# Design review of a nanobody against a SnoaL-like protein

The starting design is a nanobody (VHH) that rests its CDR2, CDR3 and part of its framework against a SnoaL-like domain-containing protein from Bacillota. Every binding outcome here is computed from predicted structures, and nothing is measured. Numbering runs sequentially along each chain.

Target: METSLLPKVIQHFITAANKPDPDAYVNCFSEDAIVHDEGKEWAGKAAISKWSAGHHFSVHITLEPEQHKEHEGETIVAFKVDGDFDKTGLPDPLYLDFYFQLRDDKIKQLAIRLSTGWT

Starting design: QWQLVESGGGLVQAGGSLRLSCTASGFTLDDYLVGWYRQTAGNEREWVAFILSEEDIAYADSVKGRFTISRDNAKNTVYLQMNSLKPEDTAVYYCAAFESLRRRKSGSPIYWGQGTPVTVSS

Backbone model:
């Protein structure tokens, strides 16, 4: 997938996620940003930093962008997800859809959901 | 004592329907991802569906459009509605509860049910 078509902040987010660079990752978010992941909410940069440390960096997640689309003001990216997490009982490969809402070249909201399959 | 219990399995003719239930006791499913799996003799368990919320659902390609997973948190129960059943759907069906899709290997356990058999006759 050509990531050059994504908004710059999302390109930086993917780079930081995969390098890995936790500080660059968190800096992609606005001060009042909210992450929704697995039925939980993490509001503000301090909470998002803690969330990313636990749910991304500590299990060495990599995010491989597969497809993207724009829908109703959101940028949606389907990622193939890998890492050091326990894969017992999970689909192989694991795909997650990231829903980005942007404001002022920062991520204002990120929602992460199970991929429903792209046509 | 913590349990997941599947129910609703049985014998059905091809083209028929069954509704499976997965009910937790001793813990609350509200914050868990719940999956349905099926297993035939001599084979590994095959993932069928996952649910976290009404907006956060995924299905295996083999059941997409025929099976529907849903959650009723008030009843601490996840359902699998199985329509247009085929003989190939014959299996023991299991539910499982996960705290996260990205669990550390030394982290929280997966809670498994004991299974409910489904037989689809031609």
């Amino acid at each position: 997938m050509e990531t050059s078509l994504l908004p710059k902040v999302i390109q930086h987010f993917i780079t930081a996620a995969n390098k890995p660079d936790p500080d660059a990752y968190v800096n992609c978010f606005s001060e009042d940003a909210i992450v929704h992941d697995e039925g939980k909410e993490w509001a503000g940069k301090a909470a998002i930093s803690k969330w990313s440390a636990g749910h991304h960096f500590s299990v060495h997640i990599t995010l491989e962008p597969e497809q993207h689309k724009e829908h109703e003001g959101e940028t949606i990216v389907a990622f193939k997800v890998d890492g050091d997490f326990d894969k017992t009982g999970l689909p192989d490969p694991l795909y997650l859809d990231f829903y980005f809402q942007l404001r002022d070249d920062k991520i204002k909201q990120l929602a992460i959901r199970l991929s429903t399959g792209w046509t | 004592q913590w349990q997941l219990v599947e129910s609703g399995g049985g014998l059905v003719q091809a083209g028929g329907s069954l509704r499976l239930s997965c009910t937790a006791s001793g813990f609350t499913l509200d914050d868990y991802l719940v999956g349905w799996y099926r297993q035939t003799a001599g084979n590994e368990r095959e993932w069928v569906a996952f649910i976290l919320s009404e907006e956060d659902i995924a299905y295996a390609d083999s059941v997409k459009g025929r099976f529907t997973i849903s959650r009723d948190n008030a009843k601490n129960t996840v359902y699998l509605q199985m329509n247009s059943l085929k003989p190939e759907d014959t299996a023991v069906y299991y539910c499982a509860a996960f705290e996260s899709l990205r669990r550390r290997k030394s982290g929280s356990p997966i809670y498994w049910g004991q299974g409910t058999p489904v037989t689809v006759s031609s």

Binder Y37, W47, F50 and F98 cover the target's G89–P91 loop, while binder D56, A58 and L101 gather around target L114. CDR3 meets two acidic sites: its R102 forms salt bridges with target D37 and E38, and its R103 pairs with target D86 through both backbone and side chain.

1. The first round enters D56N+R102I+I110E; relative to the starting design, predicted binding deteriorates. N56 keeps the aspartate's contacts, but I102 gives up the salt bridges and the packing against target I61 and F85. E110 trades contact with target T88 for a negative charge near target D86. Either CDR3 change could contribute to the loss.

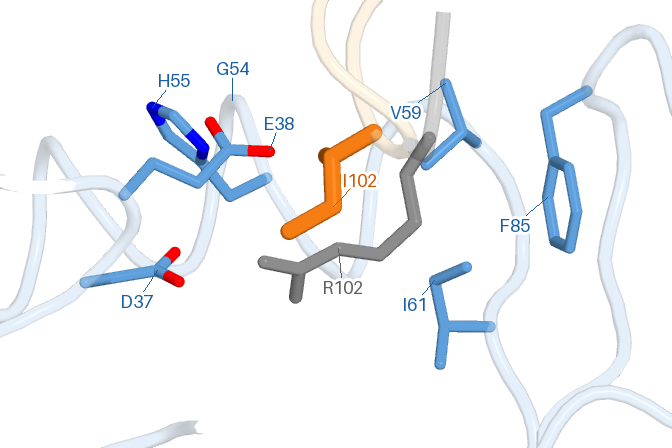
R102I is shown with the old side chain gray, the new one orange and target residues blue, including D37, E38, I61 and F85. Throughout, dashed lines are the polar contacts of just the one model drawn; the discussion ignores those that don't recur across predictions.

2. For A58S+F98R+S100E+R103Y, predicted affinity is down. S58 and R98 gain hydrogen bonds to the target backbone. However, E100 puts an acid beside target E38, where serine made a hydrogen bond, and Y103 loses the hold on target D86. These costs plausibly outweigh the new bonds.

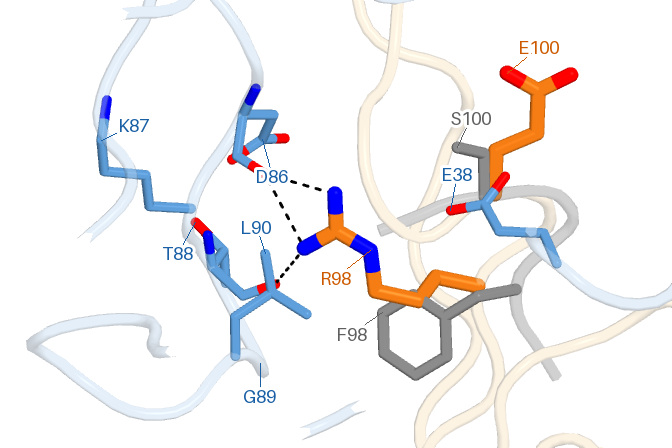
F98R+S100E is shown near target E38, D86, T88 and L90.

3. Taken alone, the L101I+K105R variant is predicted to bind about as tightly as the best design so far. I101 keeps the backbone hydrogen bond to target E38 and adds packing against target L90 and L94, while R105 only grazes target D86. The starting design stays.

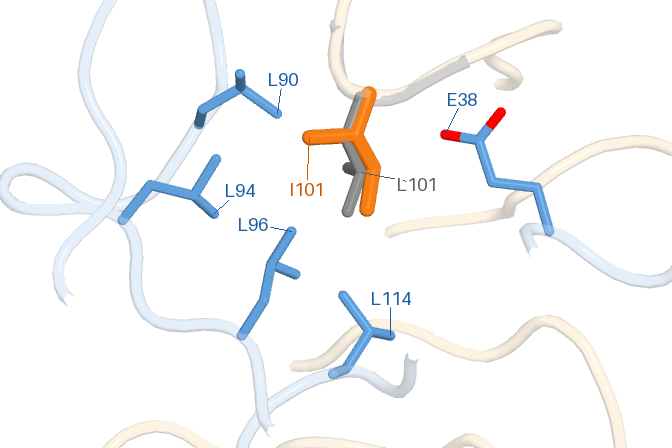
L101I is shown among target E38, L90, L94 and L114.

4. With D56N+K105R+I110E, modelled binding weakens relative to the best design so far. N56 keeps its bond to the backbone of target L114 but stops packing against that residue. R105 turns from target D86 to S58, and E110 draws away from target T88. Binder R102 also loses its salt bridge to target E38, so no single cause stands out.

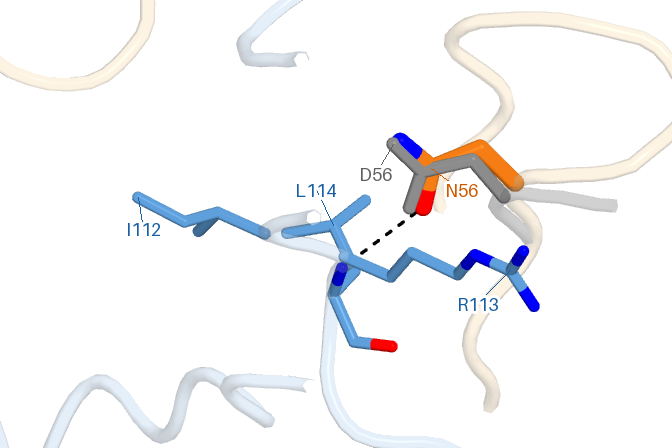
D56N is shown beside target I112, R113 and L114.

5. For V34I+K105R, predicted affinity is flat. Position 34, in CDR1, makes no steady target contact with either side chain. R105 stays against target D86 and adds a hydrogen bond to the backbone of target D84, without evident benefit. Neither mutation is kept.

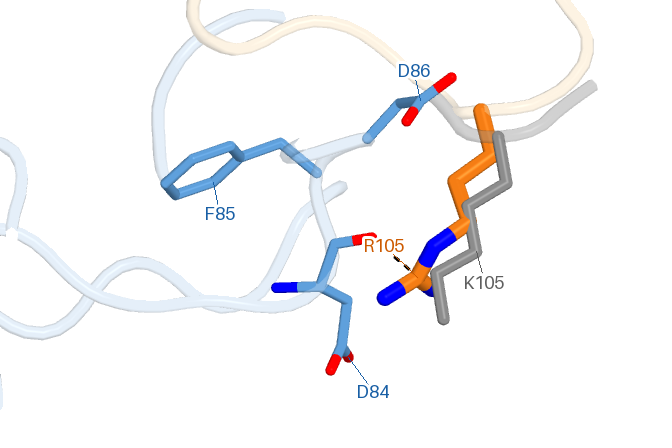
K105R is shown beside target D84, F85 and D86.

6. As modelled, the A58S+L101R variant may well bind less tightly than the best design so far. S58 adds a bond to the backbone of target S115. R101 forms salt bridges with target D37 and E38, but its backbone bond to E38 disappears, as does binder R102's bridge to that residue. The neighbouring arginines may be competing for the same acids.

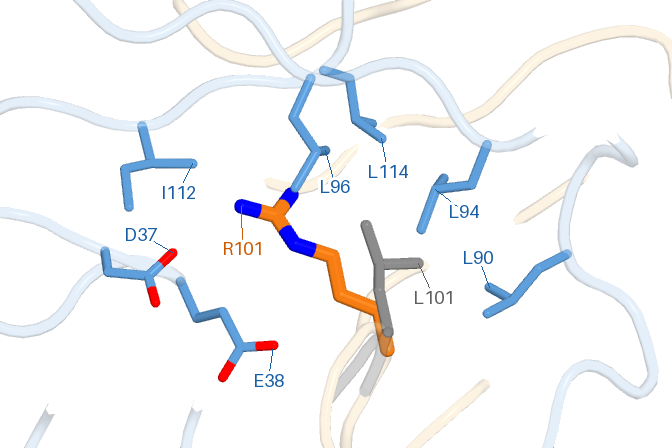
L101R is shown with target D37, E38 and L114.

7. This round enters L52H+A58Y+F98E+R102Y; predicted binding deteriorates sharply. The original residues touch target E38, L114, G89 and the D37/E38 pair, respectively. The variant cannot be placed reliably, so its contacts offer no explanation. Crowding at binder position 58 and a more negative CDR3 facing an acidic surface are possibilities.

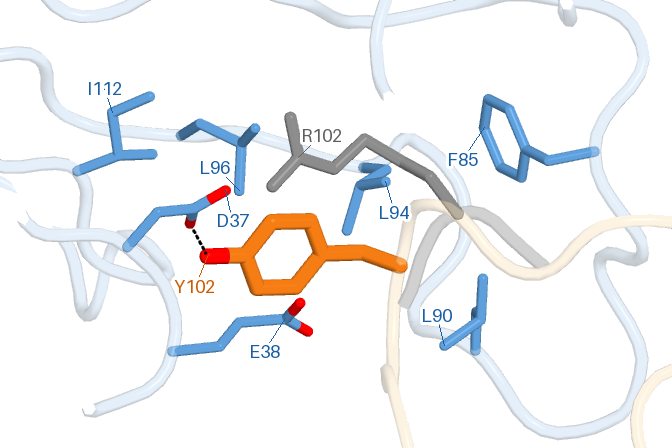
R102Y is shown with target D37, E38 and F85.

8. For L52F+D56E+L101W+R103F, predicted affinity is far down, and no dependable binding arrangement emerges. Larger side chains replace those fitted around target E38 and L114, and phenylalanine cannot reproduce the arginine's salt bridge to target D86. Both bulk and lost charge may matter.

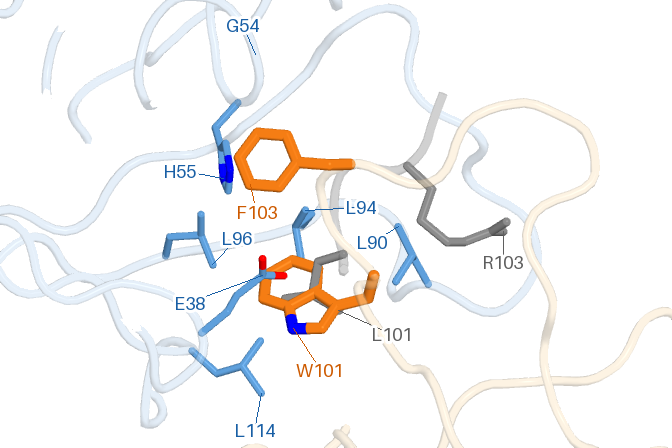
L101W+R103F is shown with target E38, H55, L94 and L114.

9. The L33V+F50M+L101I+K105R variant is predicted to bind more tightly than the best design so far, and replaces it. Flexible M50 retains the phenylalanine's contacts with target L90 and P91 and also reaches L114. I101 lies against target L90 and L96, V33 brushes target E38, and R105 stays on target D86. Nearby, binder L52 reaches target L114 and binder E55 pairs with target R113. Since L101I+K105R is neutral in round 3, the gain seems to need L33V, F50M or both, with the contacts pointing toward methionine.

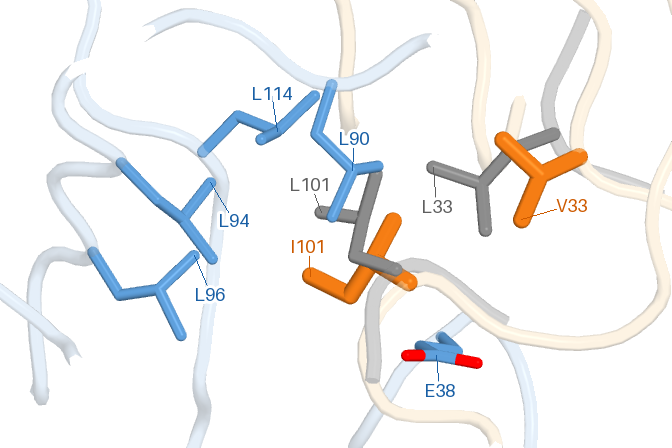
L33V+L101I is shown with target E38, L90, L96 and L114.

10. With L52Y+E99W, computed binding falls below that of the best design so far. Y52 bonds to the backbone of target E38 but leaves target L114, and W99 leans on target K40 where glutamate only skimmed E38. Binder R102 loses its bridge to target E38 and its packing on F85, suggesting that the larger rings disturb the seating of CDR3.

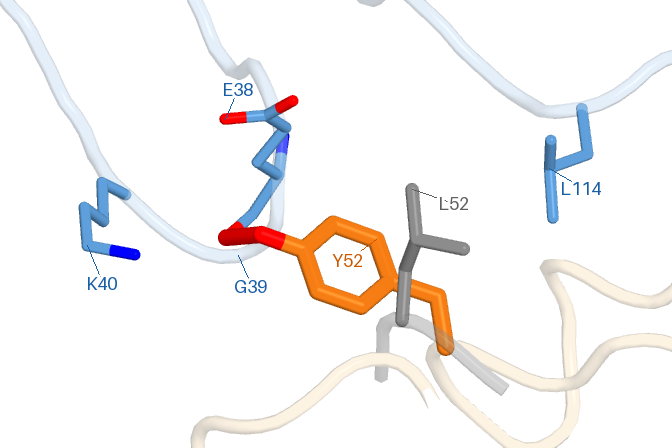
L52Y is shown beside target E38, G39, K40 and L114.

11. For V33E+M50L+D56G, predicted affinity drops steeply, leaving no trustworthy pose to inspect. E33 may repel target E38, branched L50 may not span target L90, P91 and L114 as methionine does, and G56 removes a side chain that lay against target R113. All three explanations are conjecture.

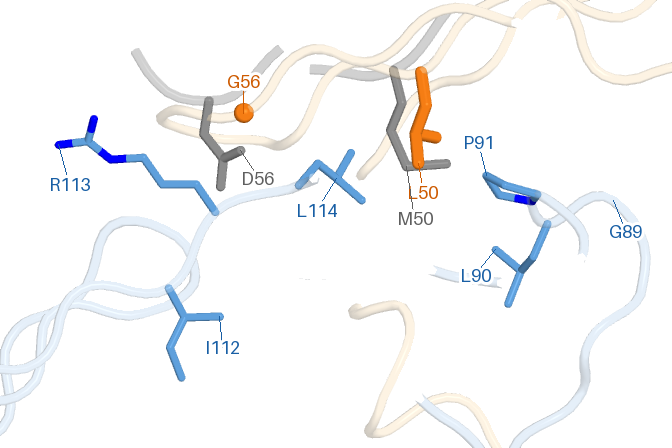
M50L+D56G is shown with target L90, P91, R113 and L114.

12. Taken as a whole, the F98W+E99S+R104K+R105H variant is expected to bind less tightly than the best design so far. K104 exchanges a hydrogen bond to target S58 for packing on V59. W98 adds contact with target G89, H105 engages target D84 and F85 as well as D86, and position 99 remains peripheral. The lost bond may matter, but the contacts do not clearly explain the decline.

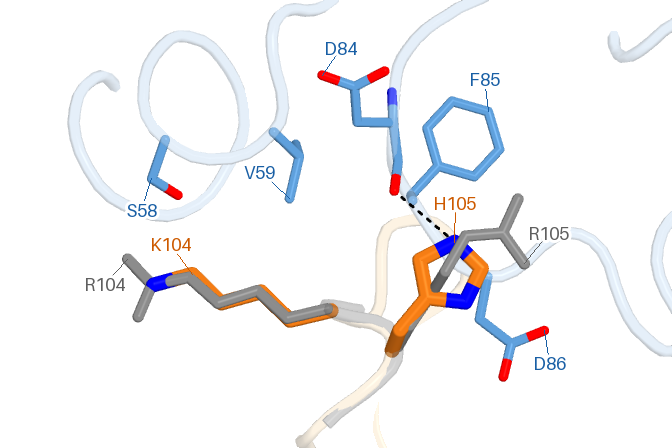
R104K+R105H is shown with target S58, V59, D84, F85 and D86.

13. This round enters R102I+I110E; relative to the best design so far, predicted binding improves, and both mutations are kept. I102 gives up the salt bridges but holds target I61 and F85, a hydrophobic patch suited to isoleucine. Binder I101 gains packing on target E38 and L94 while leaving L96. E110 sits near the like charge of target D86, with no obvious advantage. In round 1 the same pair accompanies a loss and I102 misses this patch; the different background or the absence of D56N could account for the reversal.

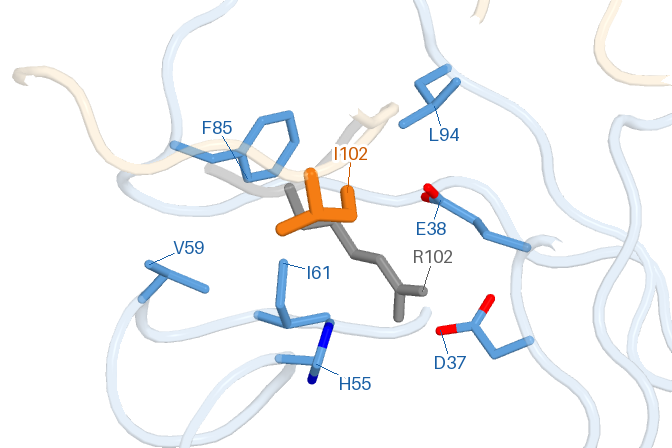
R102I is shown among target D37, E38, I61 and F85.

14. For Y32K+E55D+S106R, predicted affinity is up, and all three mutations carry forward. Positions 32 and 106 have no steady target contact before or after, and position 55 stays at the fringe of target R113. Binder E110 gains packing on target T88 while binder R103 loses packing on target D86. These shifts explain little, though added positive charge may help at a distance against this acidic site.

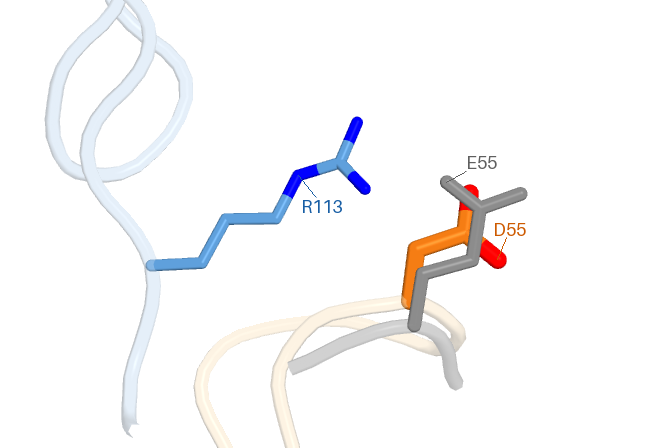
E55D is shown beside target R113.

15. By prediction, the I57L+I101Y variant may well bind less tightly than the best design so far. Position 57 remains marginal. Y101 keeps its backbone bond to target E38 but moves from target L90 and L94 to L96 and L114. Binder L52 and A58 lose target L114, and binder R103 loses its salt bridge, as though the ring displaces its neighbours.

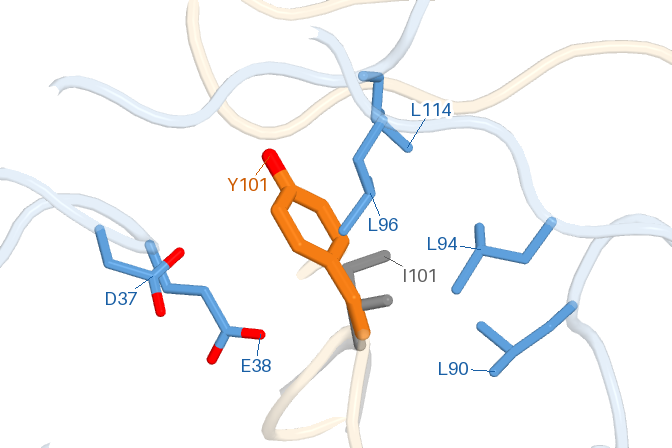
I101Y is shown among target E38, L90, L94, L96 and L114.

16. With D55K+A58E+I101L+E110R, predicted binding deteriorates greatly, and the binder's placement becomes uncertain. Judging from the old contacts, E58 would press a charge against target L114, and K55 would approach the positive target R113. The effects of L101, and of R110 near target D86, cannot be separated from these.

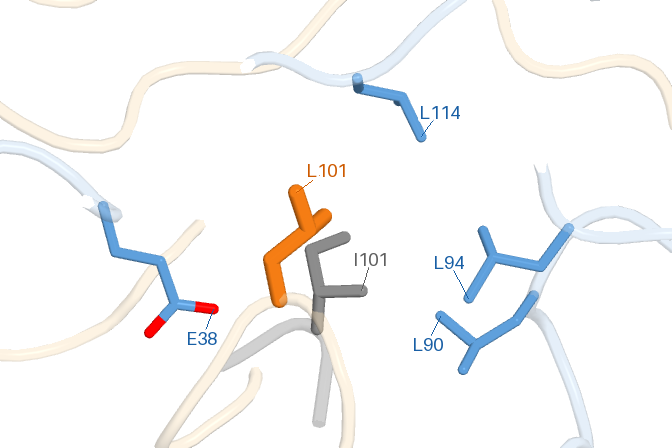
I101L is shown with target E38, L90, L94 and L114.

17. For A58M+S100R+I101Y, predicted affinity is far down. The binder shifts: M58 spreads from target L114 onto P91 and S115, R100 presses on target E38, and Y101 leaves target L90 and L94 for H55. Binder I102 loses target F85, and binder R103 releases target D86 to pair with D37. Extra bulk probably pushes CDR3 out of place.

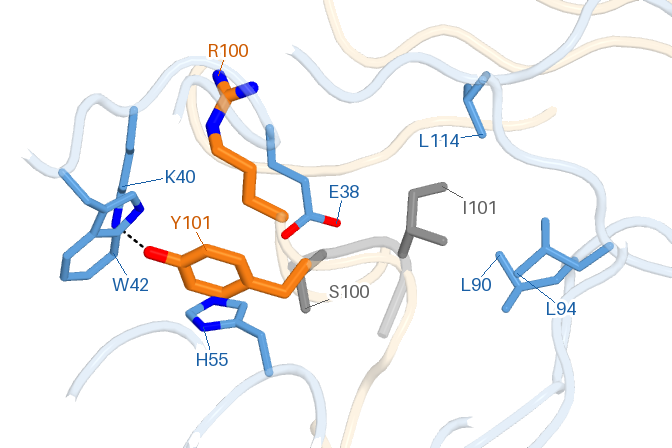
S100R+I101Y is shown with target E38, H55, L90 and L94.

The best design overall comes from round 14 and is predicted to bind far better than the start, with a confidently modelled interface. It carries Y32K+L33V+F50M+E55D+L101I+R102I+K105R+S106R+I110E.

Final design: QWQLVESGGGLVQAGGSLRLSCTASGFTLDDKVVGWYRQTAGNEREWVAMILSEDDIAYADSVKGRFTISRDNAKNTVYLQMNSLKPEDTAVYYCAAFESIIRRRRGSPEYWGQGTPVTVSS

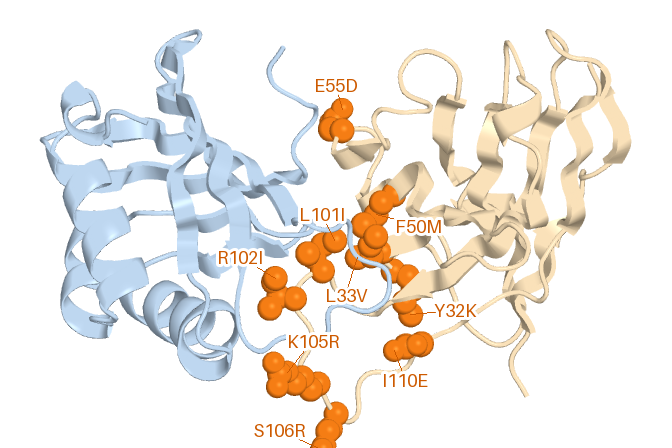
The final complex is shown with the target pale blue, the binder pale orange and side chains that differ from the start as orange spheres.

The predictions favor moderately sized hydrophobic side chains at the centre of this interface. Binder M50, L52 and a small A58 surround target L114, binder I101 meets target L90 and L94, and binder I102 covers target I61 and F85. The binder's aromatic Y37, W47 and F98 lie over the target's T88–P91 loop.

Around that centre, the favored design keeps polar anchors: binder D56 to the backbone of target L114, the backbone of binder I101 to target E38, binder R103 to target D86 and binder R104 to target S58. Positive charge at the rim may help, but salt bridges to target D37 and E38 appear dispensable in the final background.

The predictions disfavor combinations that put aromatic rings at binder positions 52 or 101, enlarge A58, replace D56 or R103, or add an acid beside target E38. Every round changes several residues, so these preferences are patterns across variants rather than isolated effects.